Side-chain requirements for a minibinder against a Lokiarchaeum Ig-like domain

The target, a bacterial Ig-like domain-containing protein from Lokiarchaeum sp., presented a site where strands and loops mix nonpolar side chains with charges and backbone amides. A binder had to cover the former without stranding the latter away from water or hydrogen-bond partners. All structures and outcomes described here were computed, and none came from an assay.

Target sequence: MKDIVNPAIIIYLPLEDGIFGNTPPGFNISITEVNLDSTWYTIQGNVTQYPLTGTIGTIDQDAWNAALEGQITIIFYAQDRAGNIGTETVIVIKRIPSQPSIPGYNMYLLYGIVFIGLIITLQKKHKS

Starting 89-residue minibinder: EEGPYYIELIIKNNNLPEDEQKRIERLENKKEGNYLKSKLSKKGRLTKKEAEEKVKDFFKRVTGKYTDEPVEVPGQGITILKYKIVEEN

This is the structural model for those sequences.
């Protein structure tokens, strides 16, 4: 009788909370299963499944480009021929490289938002 | 059974511009090398033996051998400077 054991996945890379820019994370995982059928991953809770062609690779560039900045949840899946599914999760951080900053630049962006709001208010006043 | 140890990686983040890395390091300087901690175990707390074995397994997988020299990790944008096995009581 075969034990009903999900495939085992170990994520060596990426490291938890690793910081990545426009280049997607490389991954290095191991999968332990005698009757492995299929393997894939998902990103940021999206339903799209990205097949793995090996246990070492790189996250899909288009998937990475579409991901929003911040915490990115990557889930690896492995399914055996009996239909058992093992999963393992890592959270990384997507942070787009910053442009050269000018001291006070964020303040100008804040003032710009307030100024736009004032213009909208004045336009409403002139409609009367 | 659980032990009181965990693994801390001391990491330089090569994905950040050098100026930005220095700013982050100054903000986190009281916890030197602590701005990127790696969870090499889902349990979090290990015996000393388990921690030592997990570190060896990690480096073998990532670099092909155990090393105590700084190592760049391709595709990750980091350099691992060193590791510590830390006892938490």
């Amino acid at each position: 009788m075969k034990d009903i054991v999900n495939p085992a996945i170990i994520i060596y890379l990426p490291l938890e909370d690793g910081i990545f820019g426009n280049t997607p994370p490389g991954f290095n995982i191991s999968i332990t299963e005698v009757n492995l059928d299929s393997t894939w991953y998902t990103i940021q809770g999206n339903v799209t499944q990205y097949p793995l062609t090996g246990t070492i690779g790189t996250i899909d560039q288009d998937a990475w480009n579409a991901a929003l900045e911040g915490q990115i949840t990557i889930i690896f899946y492995a399914q055996d021929r009996a239909g058992n599914i093992g999963t393992e999760t890592v959270i990384v951080i997507k942070r787009i490289p910053s442009q050269p900053s000018i001291p006070g630049y964020n303040m100008y962006l804040l003032y710009g938002i307030v100024f736009i709001g004032l213009i909208i208010t004045l336009q409403k006043k002139h409609k009367s | 059974e659980e032990g009181p140890y965990y693994i801390e990686l001391i990491i330089k983040n090569n994905n950040l511009p050098e100026d930005e890395q220095k700013r982050i390091e100054r903000l986190e300087n009281k916890k030197e090398g602590n701005y990127l901690k790696s969870k090499l175990s889902k349990k979090g707390r290990l015996t000393k033996k388990e921690a030592e074995e997990k570190v060896k397994d990690f480096f073998k997988r990532v670099t092909g051998k155990y090393t105590d020299e700084p190592v760049e990790v391709p595709g990750q944008g980091i350099t691992i400077l060193k590791y510590k096995i830390v006892e938490e009581n």

In the starting model, the binder's second helix lay against target Tyr12, Leu13 and Leu15, while binder loops reached target Ile19 and Gly26. Each round made paired substitutions in the parent sequence, the best binder so far, and they were carried forward only if the variant ranked higher.

1. S38V/F58L ranked far lower than the parent sequence. Binder Phe58, in the second helix, had rested on target Tyr12, Leu13 and Leu15, and strand residue Ser38 had also touched Leu15. The variant had no reliable pose. Leucine may have covered this nonpolar patch less fully than a ring, although the two substitutions were not separated.

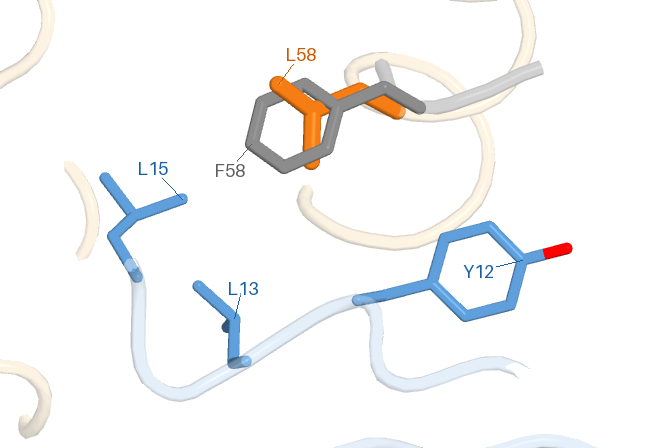
F58L laid onto the earlier pose beside target Tyr12, Leu13 and Leu15, with the old side chain gray, the new one orange and target residues blue. Dashes in these pictures mark polar contacts in a single prediction; some don't hold up in repeat predictions, and the text doesn't count them.

2. L16V/F58I underperformed in silico. Binder loop residue Leu16 had lain against target Ile19, and the variant could not be placed with confidence. Both replacements were smaller and branched near the backbone, suggesting that hydrophobicity without reach was insufficient.

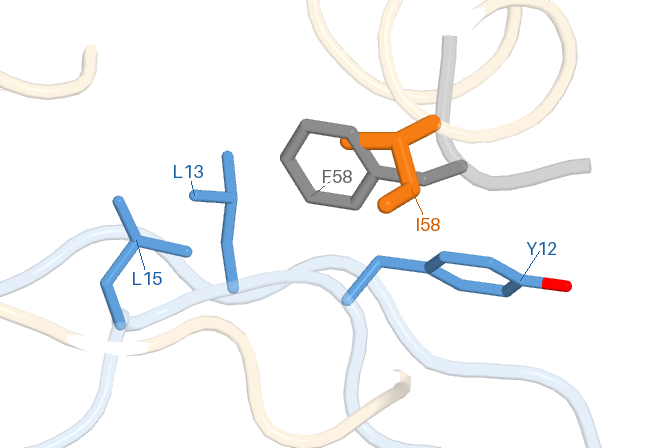
F58I with target Tyr12, Leu13 and Leu15.

3. S38D/K42R left the ranking essentially unchanged. The pose shifted, and neither new residue held a steady contact, so the binder gave up both the Ser38 contact with target Leu15 and the salt bridge from loop residue Lys42 to target Glu88. Both appeared dispensable.

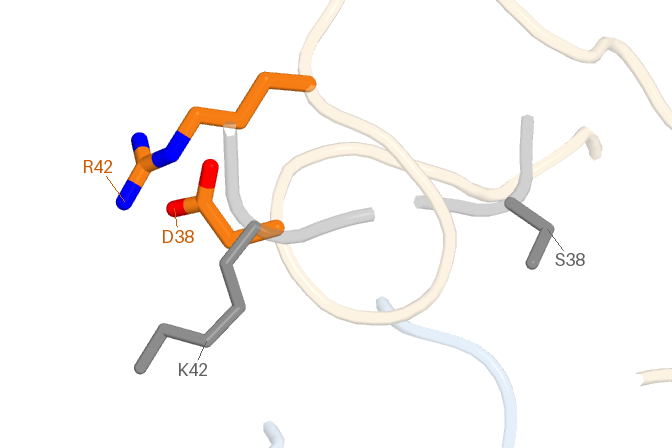
S38D/K42R, with the old binder laid onto the new pose and no target residue near enough to draw.

4. N15Y/Q76R was predicted to be harmful. Binder Asn15 had hydrogen-bonded to the backbone of target Ile19; tyrosine instead leaned on target Phe20 and Thr23. In another binder loop, Gln76 had touched target Leu13 and Pro14 and bonded to the Gly26 backbone, whereas arginine found no steady partner. The pose moved, and binder Val73 left target Leu13. The new aromatic contact apparently could not repay these losses.

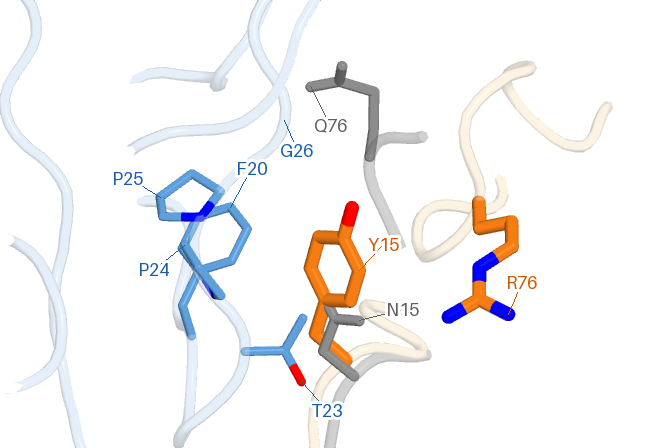
N15Y/Q76R near target Phe20, Thr23 and Gly26, with the old binder laid onto the new pose.

5. With L9D/F58W, the design ranked far lower. No dependable pose emerged. Binder Leu9, in the first strand, had shared target Leu15 with Phe58. A carboxylate would suit that nonpolar neighbor poorly, and tryptophan may have been too bulky for the space phenylalanine filled.

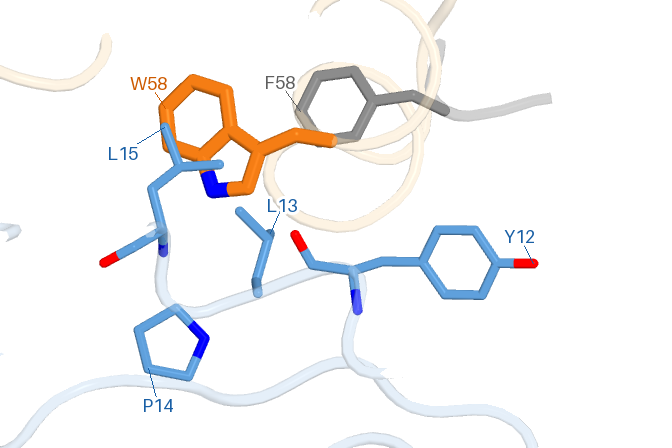
F58W laid onto the earlier pose beside target Tyr12, Leu13, Pro14 and Leu15.

6. N15W/V62D underperformed in silico. The complex was again too uncertain to assign contacts. The substitutions removed the binder amide that had bonded to target Ile19 and put a charge where helical Val62 had met target Leu13. Either could explain the decline.

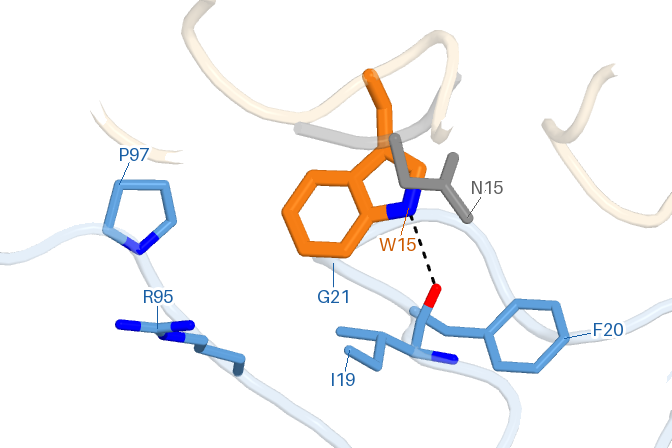
N15W with target Ile19, Phe20, Gly21, Arg95 and Pro97.

7. S38N/R61H outperformed the parent sequence in silico and replaced it. Binder Asn38 traded serine's contact with target Leu15 for a hydrogen bond to the target Glu16 backbone. In the second helix, Arg61 had simply lain against target Tyr12; His61 also hydrogen-bonded to it, and its backbone bonded to target Asn28. The pose shifted and the Lys42 salt bridge disappeared, but the new hydrogen bonds plausibly outweighed that loss.

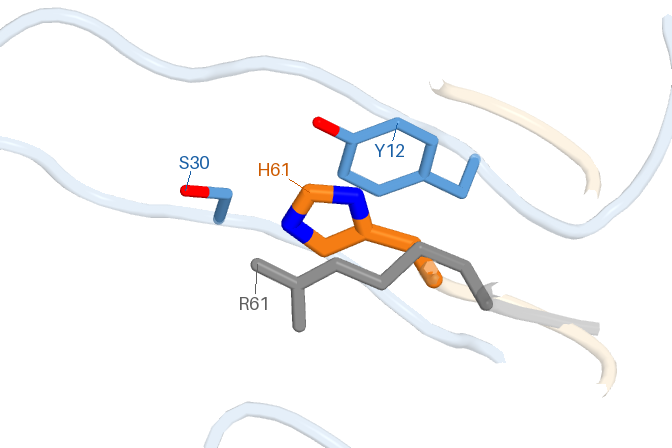
R61H with target Tyr12 and Ser30.

8. L27M/E28D was predicted to be harmless, though no improvement. In the binder's first helix, Leu27 had no steady partner, and Glu28 only grazed target Ile116 and Gly117. Neither replacement engaged the target in the shifted pose, so little was evidently at stake.

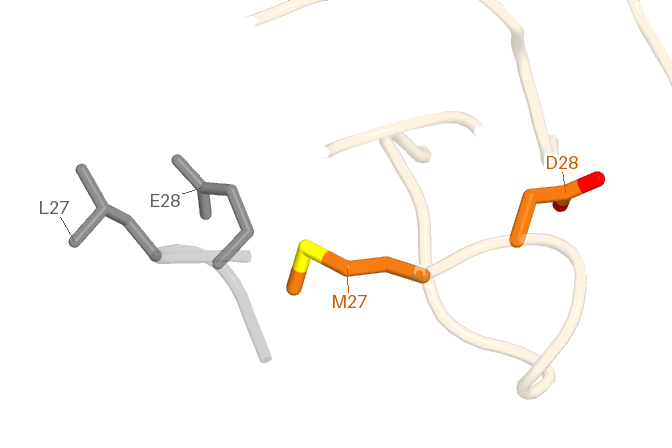
L27M/E28D, with the old binder laid onto the new pose and no target residue within drawing range.

9. I24D/N29T ranked about level with the parent sequence. Binder Ile24, in the first helix, had only brushed target Ile19, and aspartate lost that contact as the pose moved. Loop position 29 stayed free of steady contacts. This marginal region seemed able to accept a charge at that stage.

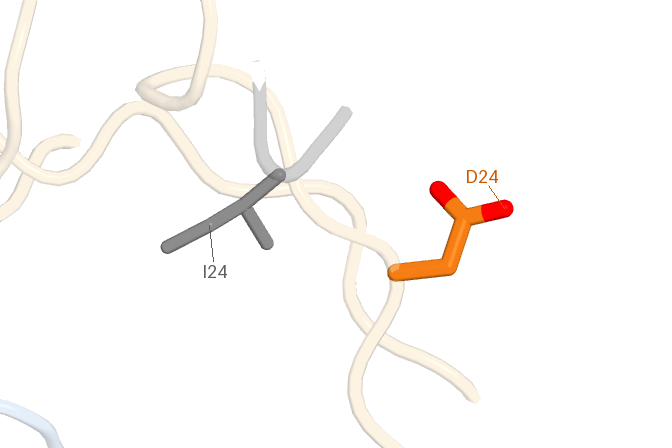
I24D, with the old binder laid onto the new pose and no nearby target residue drawn.

10. D19E/H61K made little difference to the ranking. Binder position 19, in the first helix, remained disengaged. Lys61 still lay against target Tyr12 but lacked the hydrogen bonds of His61, which cautioned against crediting those bonds alone for the gain in round 7.

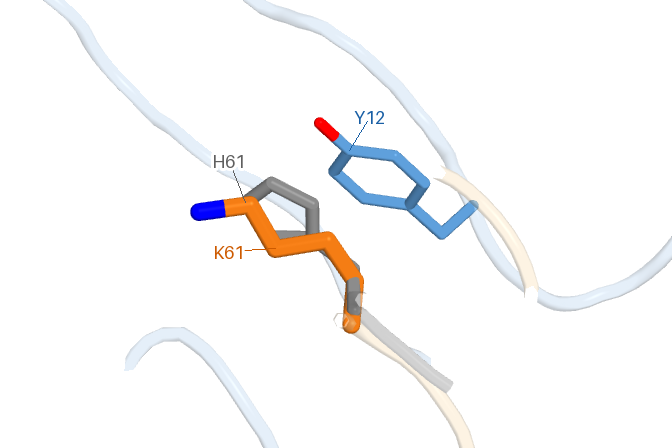
H61K with target Tyr12.

11. R45F/T63F ranked higher, and both substitutions were carried forward. Neither binder position, 45 in a loop or 63 in the second helix, touched the target steadily before or after. Elsewhere, binder His61 gained a hydrogen bond to target Asn28, while binder Asn13 lost one to the target Ile19 backbone. These contacts did not clearly explain the improvement.

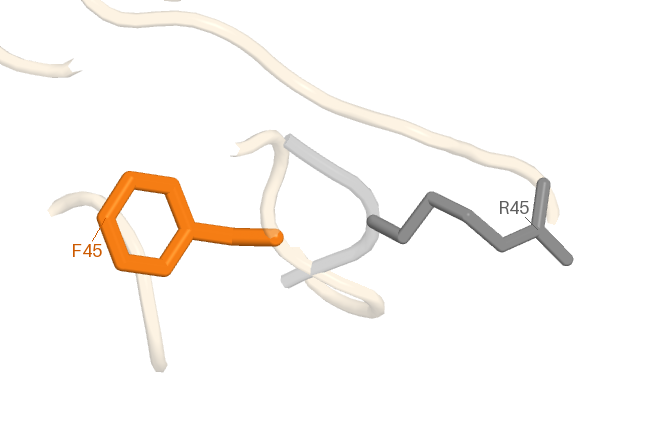
R45F, with the old binder laid onto the new pose and no target residue close enough to show.

12. N13Y/Q76L was predicted to be strongly harmful. Binder strand residue Asn13 had only skimmed target Ile19, whereas tyrosine pressed against it and bonded to its backbone. Leu76, however, could not reproduce glutamine's hydrogen bond to target Gly26, and it kept target Leu13 while losing Pro14 and Phe20. The pose shifted, also breaking the backbone bond from binder Gly75 to target Gly26. Losing this polar anchor was the likelier cause.

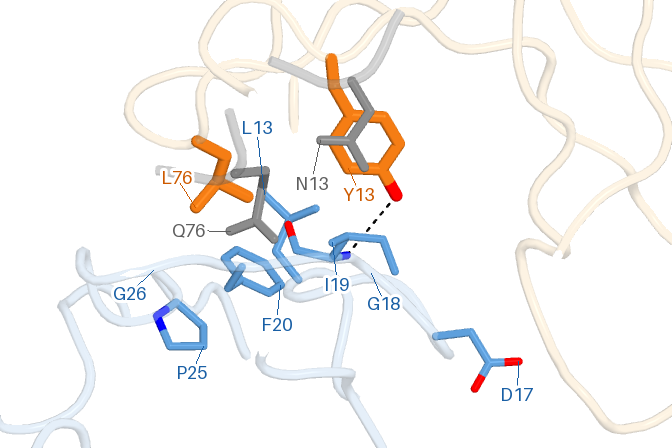
N13Y/Q76L with target Leu13, Ile19, Phe20 and Gly26.

13. L16F/N29G outperformed in silico and became the parent sequence. Binder Leu16 had reached only target Ile19, but Phe16 spread across Ile19, Phe20, Gly21, Arg95 and Pro97. Binder Asn13, Glu20 and Arg23 gained hydrogen bonds to the backbones of target Ile19, Ser98 and Ile96, respectively. The ring probably bridged two target loops and settled its neighbors, although Gly29, itself without steady contacts, may have helped indirectly.

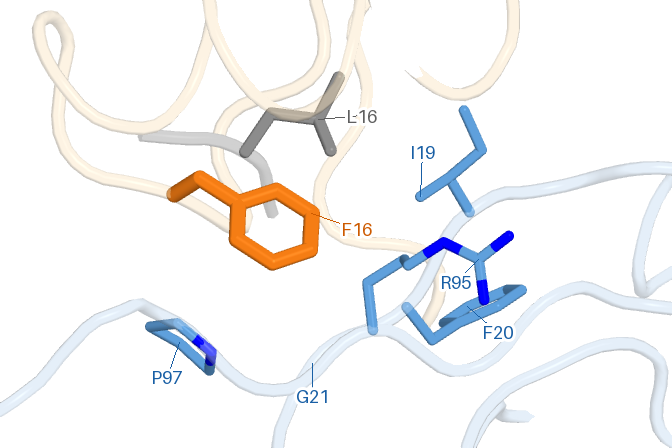
L16F with target Ile19, Phe20, Gly21, Arg95 and Pro97.

14. F16K/L36I ranked far lower. Binder Lys16 held none of the ring's contacts, and strand residue Ile36 lost leucine's faint touch on target Ile19. Binder Val62 gained target Tyr12, but the backbone bonds made by binder Asn13, Asn15 and Glu20 vanished. A flexible cation presumably fitted poorly on a largely nonpolar surface bordered by target Arg95.

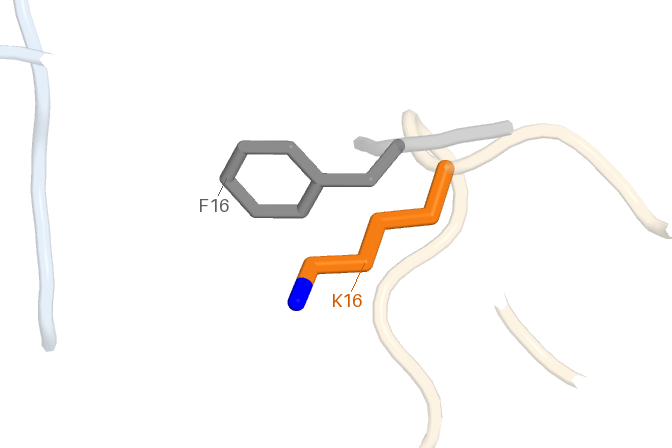
F16K, with the old binder laid onto the new pose and no target residue near enough to draw.

15. F16W/E28L underperformed in silico. Binder Trp16 retained only target Ile19. In this parent sequence, binder Glu28 lay against target Ile19 and Ile93 and formed a salt bridge with Arg95; leucine kept just Ile19. The backbone bonds lost in round 14 were lost again. An oversized ring, the missing charge or both could have been responsible.

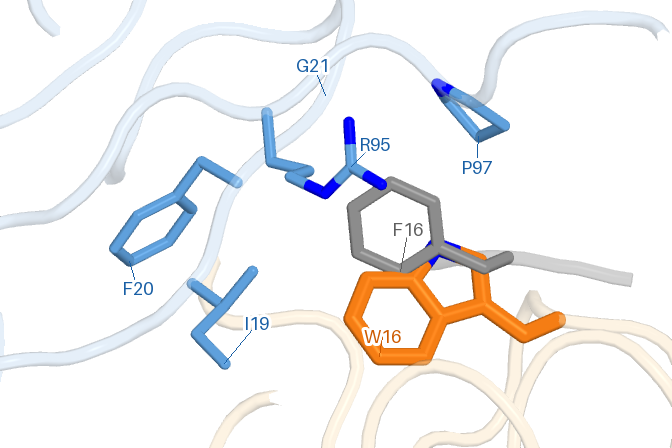
F16W with target Ile19, Phe20, Gly21, Arg95 and Pro97.

16. For F16L/K42E, the predicted effect was harmful. The restored binder Leu16 only grazed target Ile19 and Arg95, and binder Glu20, Arg23 and Ile24 lost contacts with the target's 95–98 loop. Binder Lys42 had by now lain against target Glu16 and bonded to the Thr89 backbone; glutamate instead brought negative charge close to target Glu16 and Asp17. Poorer packing and repulsion may both have contributed.

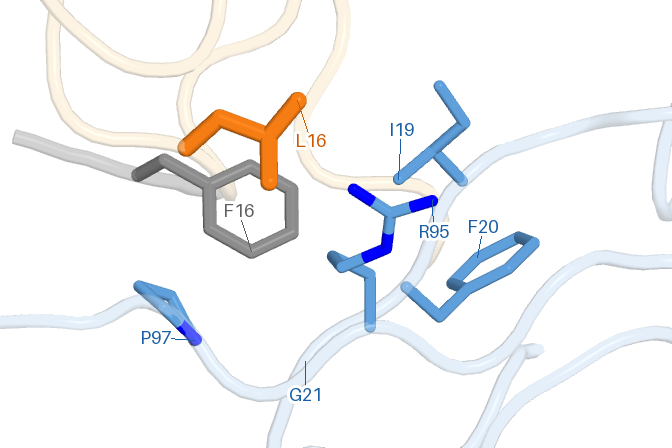
F16L with target Ile19, Phe20, Gly21, Arg95 and Pro97.

17. K30M/D57R ranked much the same as the parent sequence. Binder Met30, in the second strand, lost lysine's slight contact with target Asp17. Helical Asp57 had touched and hydrogen-bonded to target Tyr12, which arginine scarcely reached. That bond seemed expendable, perhaps because binder Phe58 and His61 also engaged the tyrosine.

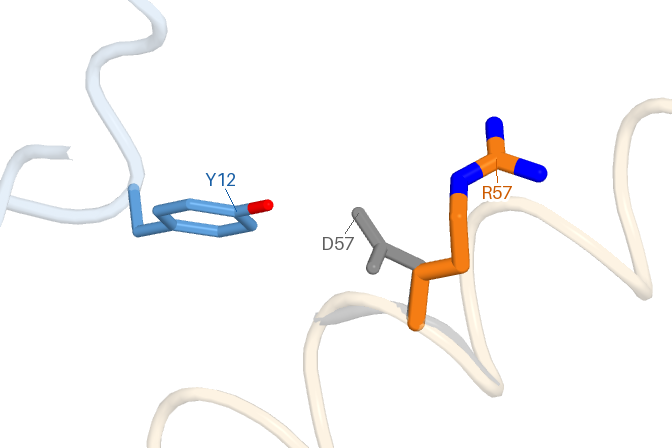
D57R with target Tyr12.

18. F58Y/G75V underperformed by a wide margin in silico. Binder Tyr58 kept target Tyr12 and Leu15 and bonded to the Tyr12 backbone, but lost Leu13. Binder Val62 likewise moved from target Leu13 to Tyr12, and binder Asp57 no longer packed there. Val75 preserved glycine's backbone bond to target Gly26 and added side-chain contact. Uncovering Leu13 may have been costly, though valine might also have strained the binder loop.

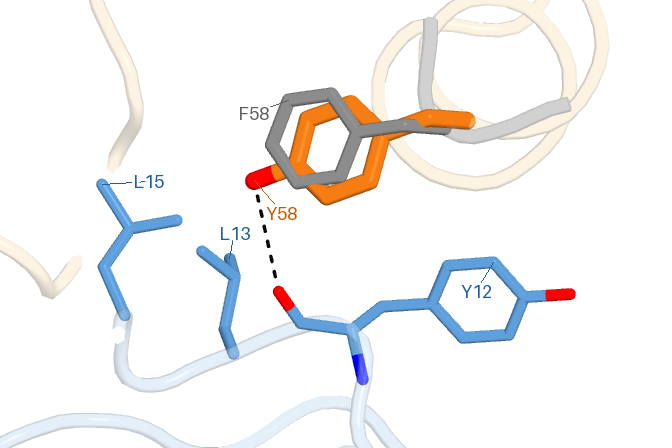
F58Y with target Tyr12, Leu13 and Leu15.

The best design overall came from round 13 and carried L16F/N29G/S38N/R45F/R61H/T63F. It ranked far higher than the start, and its interface was predicted with confidence.

Final sequence: EEGPYYIELIIKNNNFPEDEQKRIERLEGKKEGNYLKNKLSKKGFLTKKEAEEKVKDFFKHVFGKYTDEPVEVPGQGITILKYKIVEEN

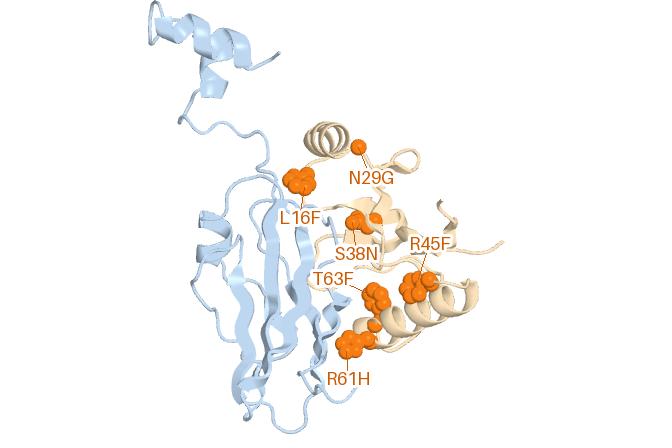
The final complex, with the target pale blue, the binder pale orange and side chains that differ from the start as orange spheres.

The predictions favored phenylalanine at two binder positions: 58, over target Tyr12, Leu13 and Leu15, and 16, between the target's Ile19 and Arg95 loops. Variants with smaller, larger or more polar replacements all ranked lower than those phenylalanine-bearing parents, although each carried a second substitution. Binder Leu9, Val62 and Val73 completed the nonpolar cover of the target leucines.

Around these patches, the models favored neutral amides bonded to the target backbone: binder Asn13 and Asn15 at Ile19, Asn38 at Glu16, and Gln76, beside Gly75, at Gly26. Binder Glu20, Arg23, Ile24 and Glu28 engaged the target's 95–98 loop, with Glu28 complementing Arg95, while positions 57 and 61 tolerated other polar side chains. The predictions argued against acids facing target Leu13, Leu15 or the Glu16–Asp17 pair, against lysine at binder position 16, and against trading the amides at binder positions 15 and 76 for side chains unable to keep their backbone hydrogen bonds.